Student: The target is a GIY-YIG domain-containing protein from unclassified Elusimicrobiota.

Target sequence: MFFVYVLYNDETGKFYIGSCEDLGRRLVEHQKKRPGYKLIYKETRRTRSEAFTREMFFKTGNGRRVLKSLLASAQI

Starting nanobody: QVQLQESGGGLVQAGGSLRLSCAVSGITVSLLDMYWYRQAPGKQRELVAIILNNGSTGYADSAKGRFTISRDNTKNTVYLQMDNLKPEDTAVYYCNAQRPIRSYWGQGTQVTVSS

Modelled complex:
Amino acid sequence: MFFVYVLYNDETGKFYIGSCEDLGRRLVEHQKKRPGYKLIYKETRRTRSEAFTREMFFKTGNGRRVLKSLLASAQI
Amino acid sequence: QVQLQESGGGLVQAGGSLRLSCAVSGITVSLLDMYWYRQAPGKQRELVAIILNNGSTGYADSAKGRFTISRDNTKNTVYLQMDNLKPEDTAVYYCNAQRPIRSYWGQGTQVTVSS
């Protein structure tokens, strides 16, 4: 099982988008490198290729609109 | 309203064990990504362990092989089992919940490990 995930820094307004196999371990690494970023979204895919494709989608303009919609829904 | 309450801290000799609990109210614990942090006097708060809502876990290097994070959905509680404790594990331990942007913290529980 592979993760696609999004981190957000509410002080800078910046996103980080990634994919990985072991998200728990990856988040520990991110906390060390990017202490201001919090996990705000995650989803799974069956294959690494599908996760990477989904990661690339979120890095597009259309993907960014989807992320903003997800943030608004989560805040409600 | 989401509230977190830690318990289970105390004084223990080096090599000993403690189990910390984080009781969650106001939301079903399985919907949350849950974290344990610790803060020793004069130091920055540091991440210890993670349990994501789907059950995936992660551990800081200082905790690997000694600490285990777990969740009991029937008790709406997250645990940190700490084995082979060392004096350097002495700190206030906090549980933290993330609900996308919103962050919730408990009050902390003191762990003191004597040599």

Tutor: Every structure and every effect on binding here is a computer prediction, not a measurement.

Student: Numbering straight along each chain, the first design puts tryptophan in place of the binder's Gly58, a CDR2 residue that grazes the target's Gly24, Arg25 and Val28. What happens?

Tutor: Predicted affinity decreases sharply, and no reliable complex emerges. Those target residues lie on a helix, which probably comes too close to leave room for a large ring.

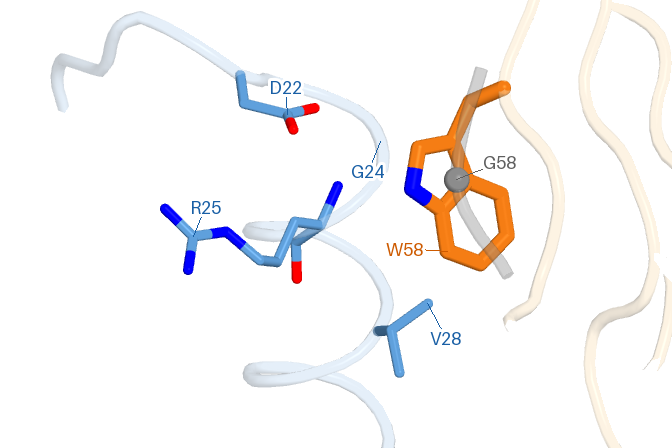
Tryptophan in place of Gly58, with the old residue gray, the new one orange, and the target's Asp22, Gly24, Arg25 and Val28 blue. Only one of the repeated predictions is pictured each time, with dashes for its possible hydrogen bonds; a bond that most other predictions lack is treated as absent in the text.

Student: What about isoleucine in place of Tyr35 in CDR1? The tyrosine lightly touches the target's Leu27 and Leu39.

Tutor: Predicted affinity decreases, and the binder's placement becomes uncertain. Isoleucine is hydrophobic like those leucines, but it may lack the reach or flat shape of the ring.

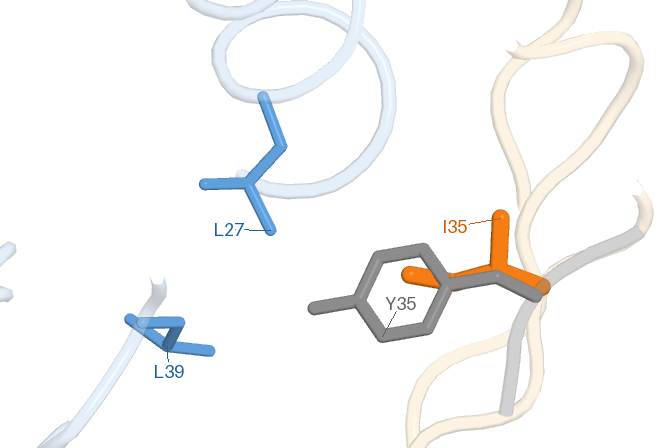
Isoleucine in place of Tyr35, near the target's Leu27 and Leu39.

Student: Also in CDR1, Asp33 forms a salt bridge with the target's Lys42. How does tyrosine in place of Asp33 fare?

Tutor: It brings a decrease in predicted affinity. There is no dependable pose to inspect, but a neutral tyrosine cannot pair charges with the lysine, which is a likely cost.

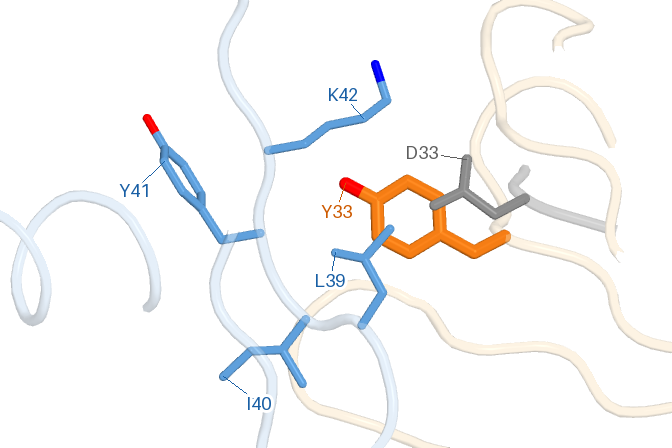
Tyrosine in place of Asp33, beside the target's Leu39, Ile40, Tyr41 and Lys42.

Student: Ile50 in CDR2 rests against the target's Leu27 and Val28. What does threonine in place of Ile50 do?

Tutor: Predicted affinity stays about the same, so the starting sequence remains the working design. The smaller, more polar threonine sits against the target's Gly24 instead, perhaps making up for the contacts it gives up.

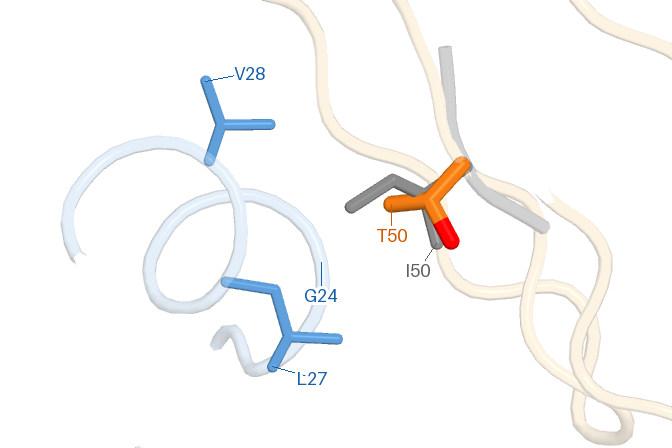
Threonine in place of Ile50, with the target's Gly24, Leu27 and Val28.

Student: Nearby, the binder's Leu52 nestles against the target's Leu23 and Leu27. Suppose there is tryptophan in place of Leu52?

Tutor: A large decrease in predicted affinity follows, with no convincing docked arrangement. The patch is hydrophobic, but tryptophan is probably the wrong size and shape for it.

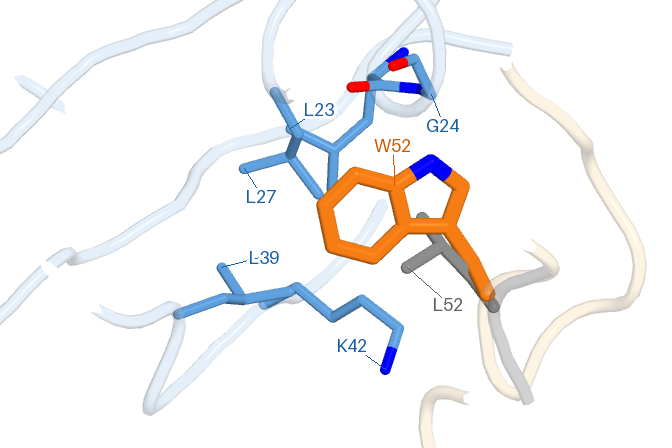
Tryptophan in place of Leu52, laid onto the earlier design's pose beside the target's Leu23, Leu27, Leu39 and Lys42.

Student: Another design has proline in place of Leu52, facing those same leucines, and glutamate in place of Gln98, a CDR3 residue that brushes the target's Lys38. What is the result?

Tutor: Predicted affinity decreases steeply, and the complex cannot be modelled with confidence. Proline could distort CDR2 and lose the leucine's packing, though this design cannot separate the two mutations.

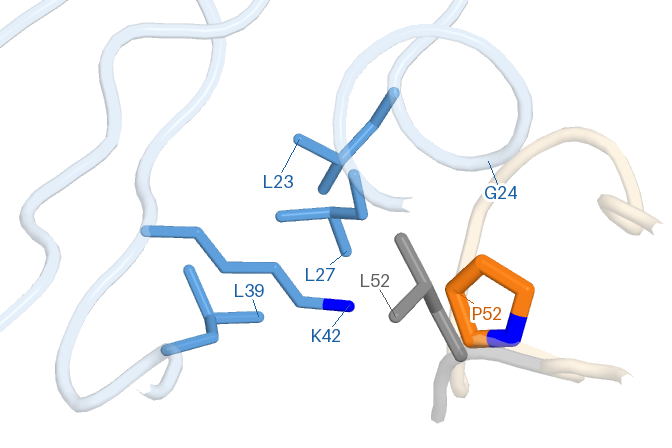
Proline in place of Leu52, near the target's Leu23, Leu27, Leu39 and Lys42.

Student: And glycine in place of Leu52, together with glycine in place of Ser56? That CDR2 serine just reaches the target's Phe3.

Tutor: Here too, predicted affinity decreases greatly and the pose is unresolved. Removing both side chains may leave a gap against the target's leucines and make the loop floppier.

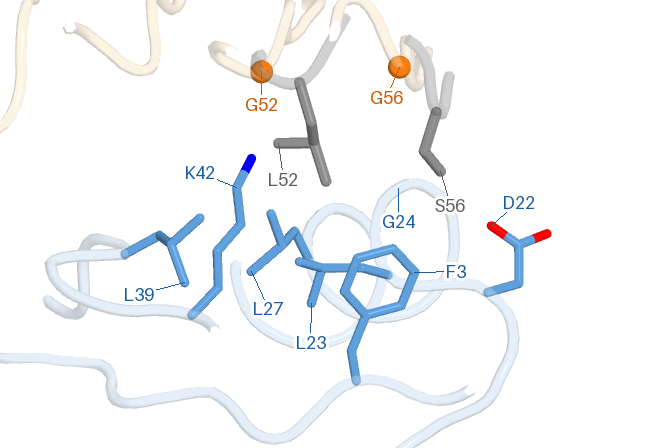
Glycines in place of Leu52 and Ser56, with target residues including Phe3, Leu23 and Leu27.

Student: What of tyrosine in place of Leu52, with threonine in place of Ile101? In CDR3, the isoleucine lies against the target's Leu71 and Gln75.

Tutor: The pair causes a large decrease in predicted affinity and leaves no trustworthy pose. Two hydrophobic contacts receive more polar side chains at once, and either could be responsible.

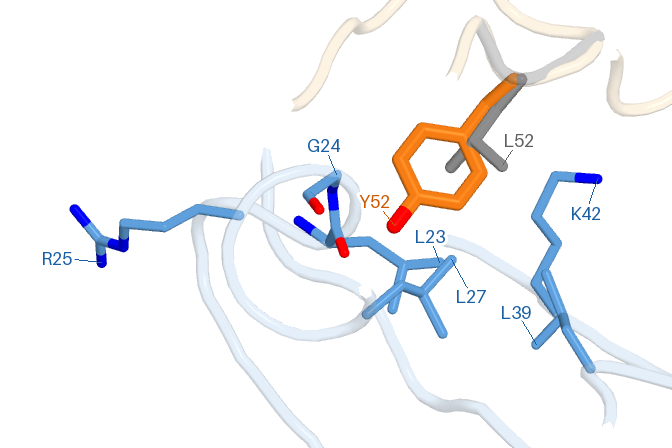
Tyrosine in place of Leu52, laid onto the earlier design's pose near the target's Leu23, Leu27 and Leu39.

Student: Then comes methionine in place of Leu52, plus serine in place of Thr57, which skims the target's Asp22, Gly24 and Arg25 from CDR2. How does that compare?

Tutor: Predicted affinity again decreases sharply, without a settled pose. The serine may contribute, but every design that replaces Leu52 fares far worse, suggesting that leucine's branched shape matters beyond being hydrophobic.

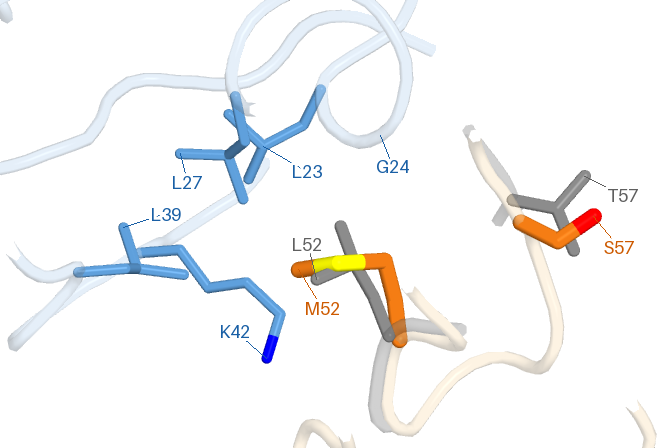
Methionine in place of Leu52 and serine in place of Thr57, with the target's Leu23, Gly24 and Leu27.

Student: Back at the binder's light contact with the target's Leu27 and Leu39, what does arginine in place of Tyr35 give?

Tutor: It gives a large decrease in predicted affinity, and the binder has no clear placement. A charge is probably unwelcome beside those leucines. The working design is still the starting one.

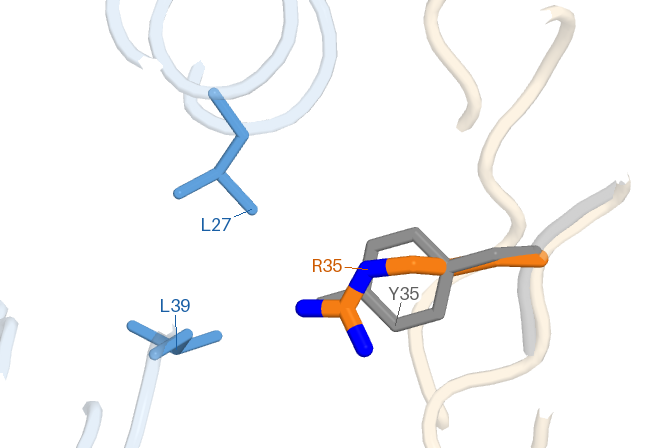
Arginine in place of Tyr35, beside the target's Leu27 and Leu39.

Student: How about leucine in place of Ile50, where the isoleucine meets the target's Leu27 and Val28?

Tutor: Predicted affinity increases, and this becomes the working design. The new leucine leans on the target's Leu27, while the binder's Gln98 now settles against the target's Lys38. Moving the side chain's branch point may let the binder seat itself better.

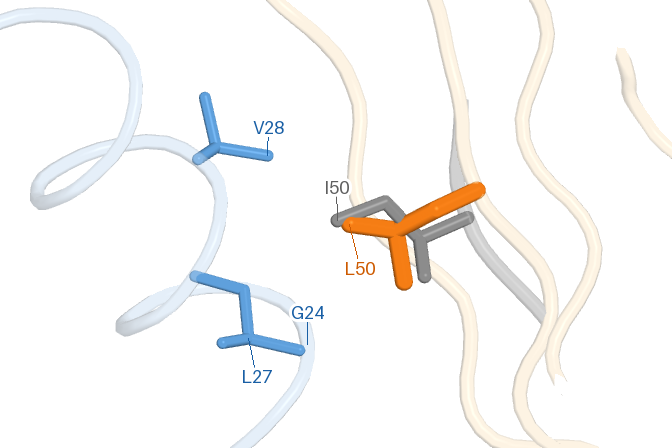
Leucine in place of Ile50, with the target's Gly24, Leu27 and Val28.

Student: With Leu50 kept, what happens with asparagine in place of Asp33, the salt-bridge partner of the target's Lys42?

Tutor: Predicted affinity decreases. The bridge is gone, and asparagine only grazes the target's Leu39. The binder's Leu52 gains packing against that same Leu39, and its Arg99 hydrogen-bonds to the backbone of the target's Ile76, but these do not compensate. Since asparagine is about the size of aspartate, the charge seems to be what counts.

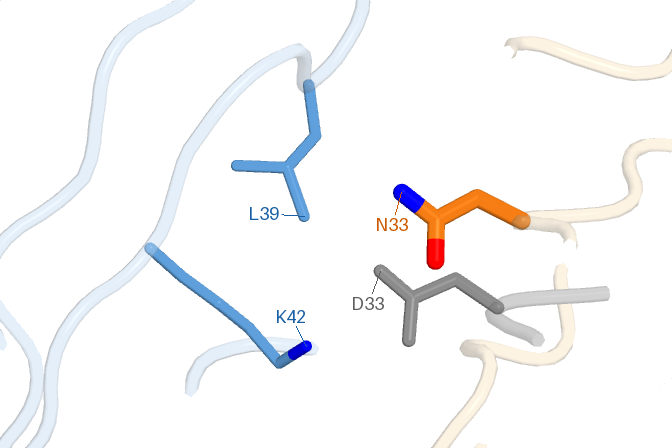
Asparagine in place of Asp33, near the target's Leu39 and Lys42.

Student: The next design has leucine in place of Tyr59 in CDR2 and glutamate in place of Gln98. The tyrosine brushes the target's Val28, and the glutamine rests on its Lys38. What follows?

Tutor: There is a decrease in predicted affinity. Leucine keeps the faint contact, and glutamate forms a salt bridge with the target's Lys38, so the contacts do not explain the loss. Burying charges can cost more than pairing them returns, but either mutation could be at fault.

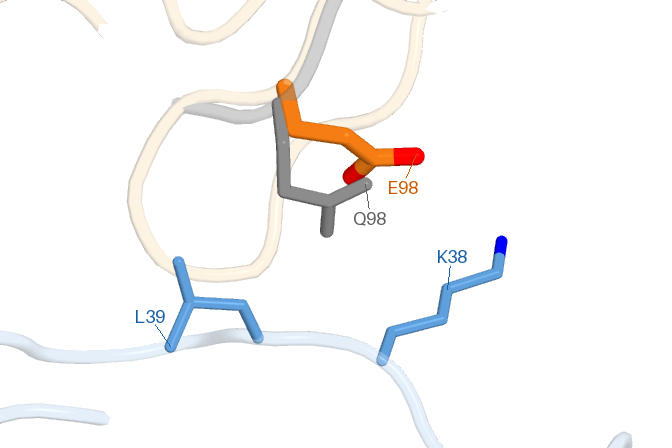
Glutamate in place of Gln98, with the target's Lys38 and Leu39.

Student: Consider glutamate in place of Tyr35 and proline in place of Thr57. The tyrosine is in marginal contact with the target's Leu27 and Leu39, and the threonine with its Gly24 and Arg25.

Tutor: Predicted affinity decreases greatly, and no credible complex appears. Proline may strain the backbone, but all the designs lacking Tyr35 lose ground, so that ring may matter more than its light contacts suggest.

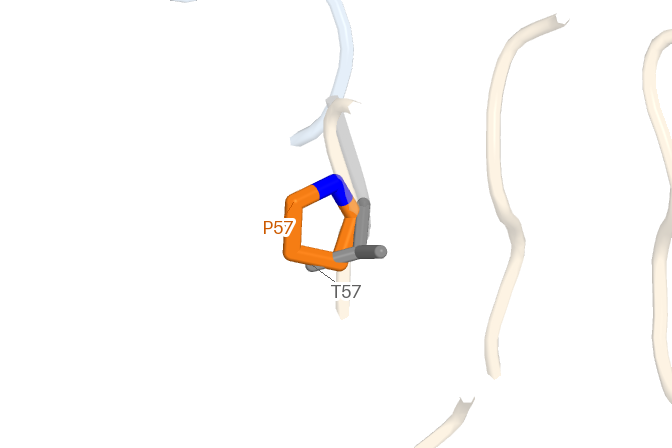
Proline in place of Thr57, with no target residue close enough to be drawn.

Student: What about proline in place of Ser56 and tyrosine in place of Ile101? In the working design, the serine has no consistent target contact, and the isoleucine lies against the target's Ile40.

Tutor: Together they increase predicted affinity, and both are carried forward. Pro56 meets the target's Phe3, and Tyr101 spans its Tyr8, Ile40 and Leu71. The binder's Leu52, Asn54 and Pro100 also gain packing against the target's Leu39, Lys42 and Ile40, respectively. Both new rings plausibly cover more hydrophobic surface, though neither can be credited alone.

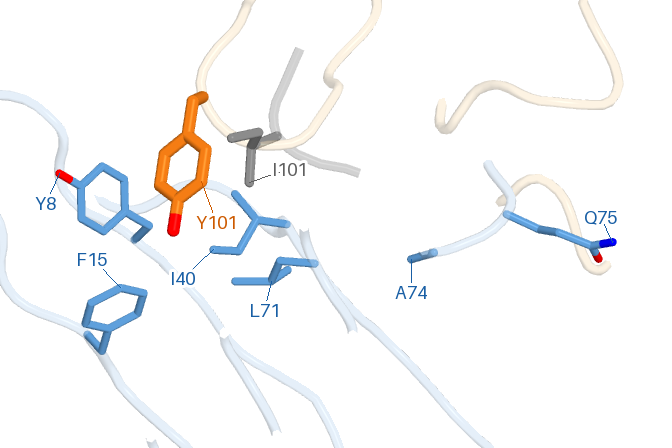
Tyrosine in place of Ile101, among the target's Tyr8, Phe15, Ile40, Leu71, Ala74 and Gln75.

Student: The binder's Leu50 sits against the target's Leu27. What is the effect of tryptophan in place of Leu50?

Tutor: Predicted affinity decreases steeply, and the pose becomes unreliable. This position accepts threonine, isoleucine and leucine, so tryptophan probably exceeds the space beside the target helix.

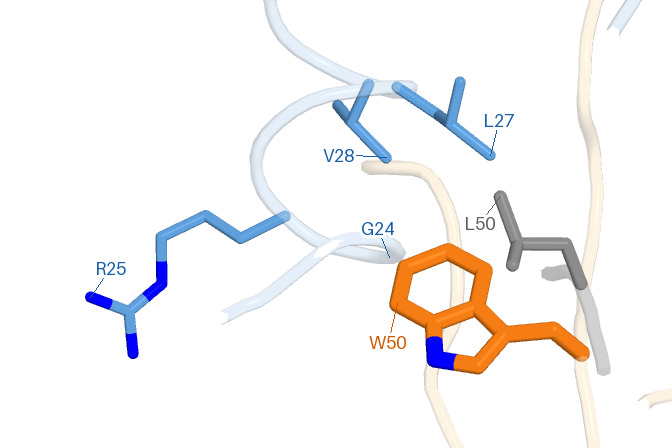
Tryptophan in place of Leu50, with the target's Gly24, Arg25, Leu27 and Val28.

Student: In CDR3, Pro100 presses against the target's Ile40. How does glycine in place of Pro100 turn out?

Tutor: Predicted affinity increases, so glycine joins the working design. It only skims the target's Leu39, Ile40 and Gln75, so its own contacts do not account for the gain. A freer backbone might help the neighbouring Tyr101 settle.

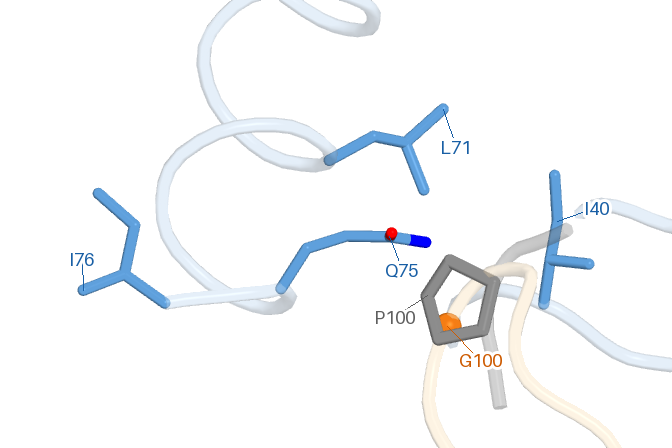
Glycine in place of Pro100, near the target's Ile40, Leu71, Gln75 and Ile76.

Student: And valine in place of Tyr59, which still just reaches the target's Val28?

Tutor: Predicted affinity is essentially unchanged, and the working design keeps its tyrosine. Valine makes the same glancing contact, while the binder's Tyr101 loses its packing against the target's Gln75. Position 59 seems peripheral.

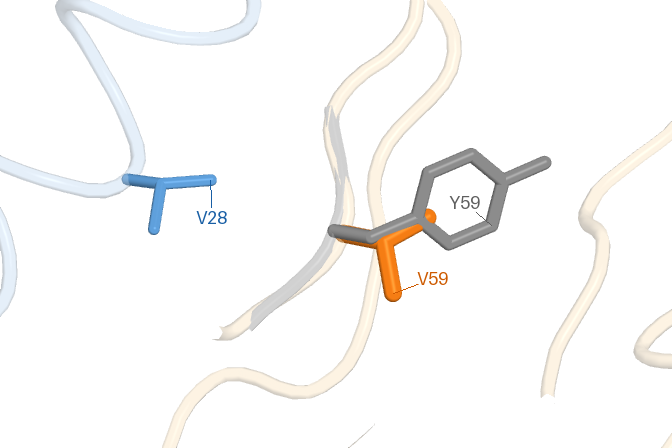
Valine in place of Tyr59, beside the target's Val28.

Student: Which design is best overall?

Tutor: It is the one with leucine in place of Ile50, proline in place of Ser56, glycine in place of Pro100 and tyrosine in place of Ile101. Its predicted affinity is far above that of the start, and its interface is modelled with confidence.

Final sequence: QVQLQESGGGLVQAGGSLRLSCAVSGITVSLLDMYWYRQAPGKQRELVALILNNGPTGYADSAKGRFTISRDNTKNTVYLQMDNLKPEDTAVYYCNAQRGYRSYWGQGTQVTVSS

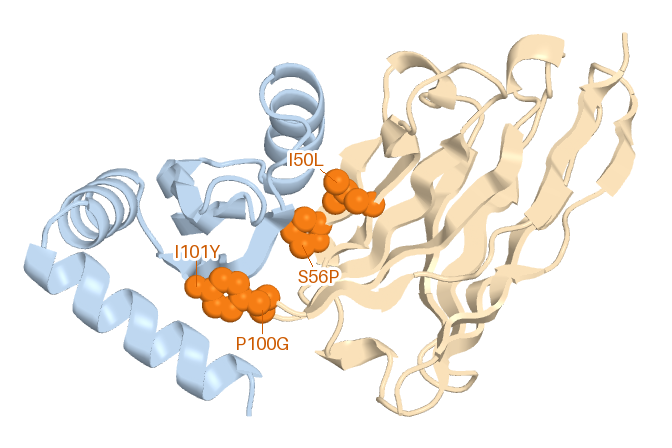
The whole final complex, with the target pale blue, the binder pale orange and the side chains that differ from the start as orange spheres.

Student: So what does this target want from a binder?

Tutor: The predictions favor medium-sized hydrophobic side chains against the target's Leu23, Leu27 and Leu39, with leucine at binder positions 50 and 52 and tyrosine retained at 35. They also favor a negative charge at 33 for the target's Lys42, which the binder's Asn53 hydrogen-bonds as well.

Proline at 56, against the target's Phe3, is favored jointly with tyrosine at 101, across its Tyr8, Ile40, Leu71 and Gln75, and glycine is preferred to proline at 100. In the modelled framework, Leu47 meets the target's Val28 and Gln31, and Asp61 pairs with its Lys32, though no mutation tests either.

The predictions argue against tryptophan at binder positions 50 or 58, a charge at 35, a neutral residue at 33, and replacing Leu52.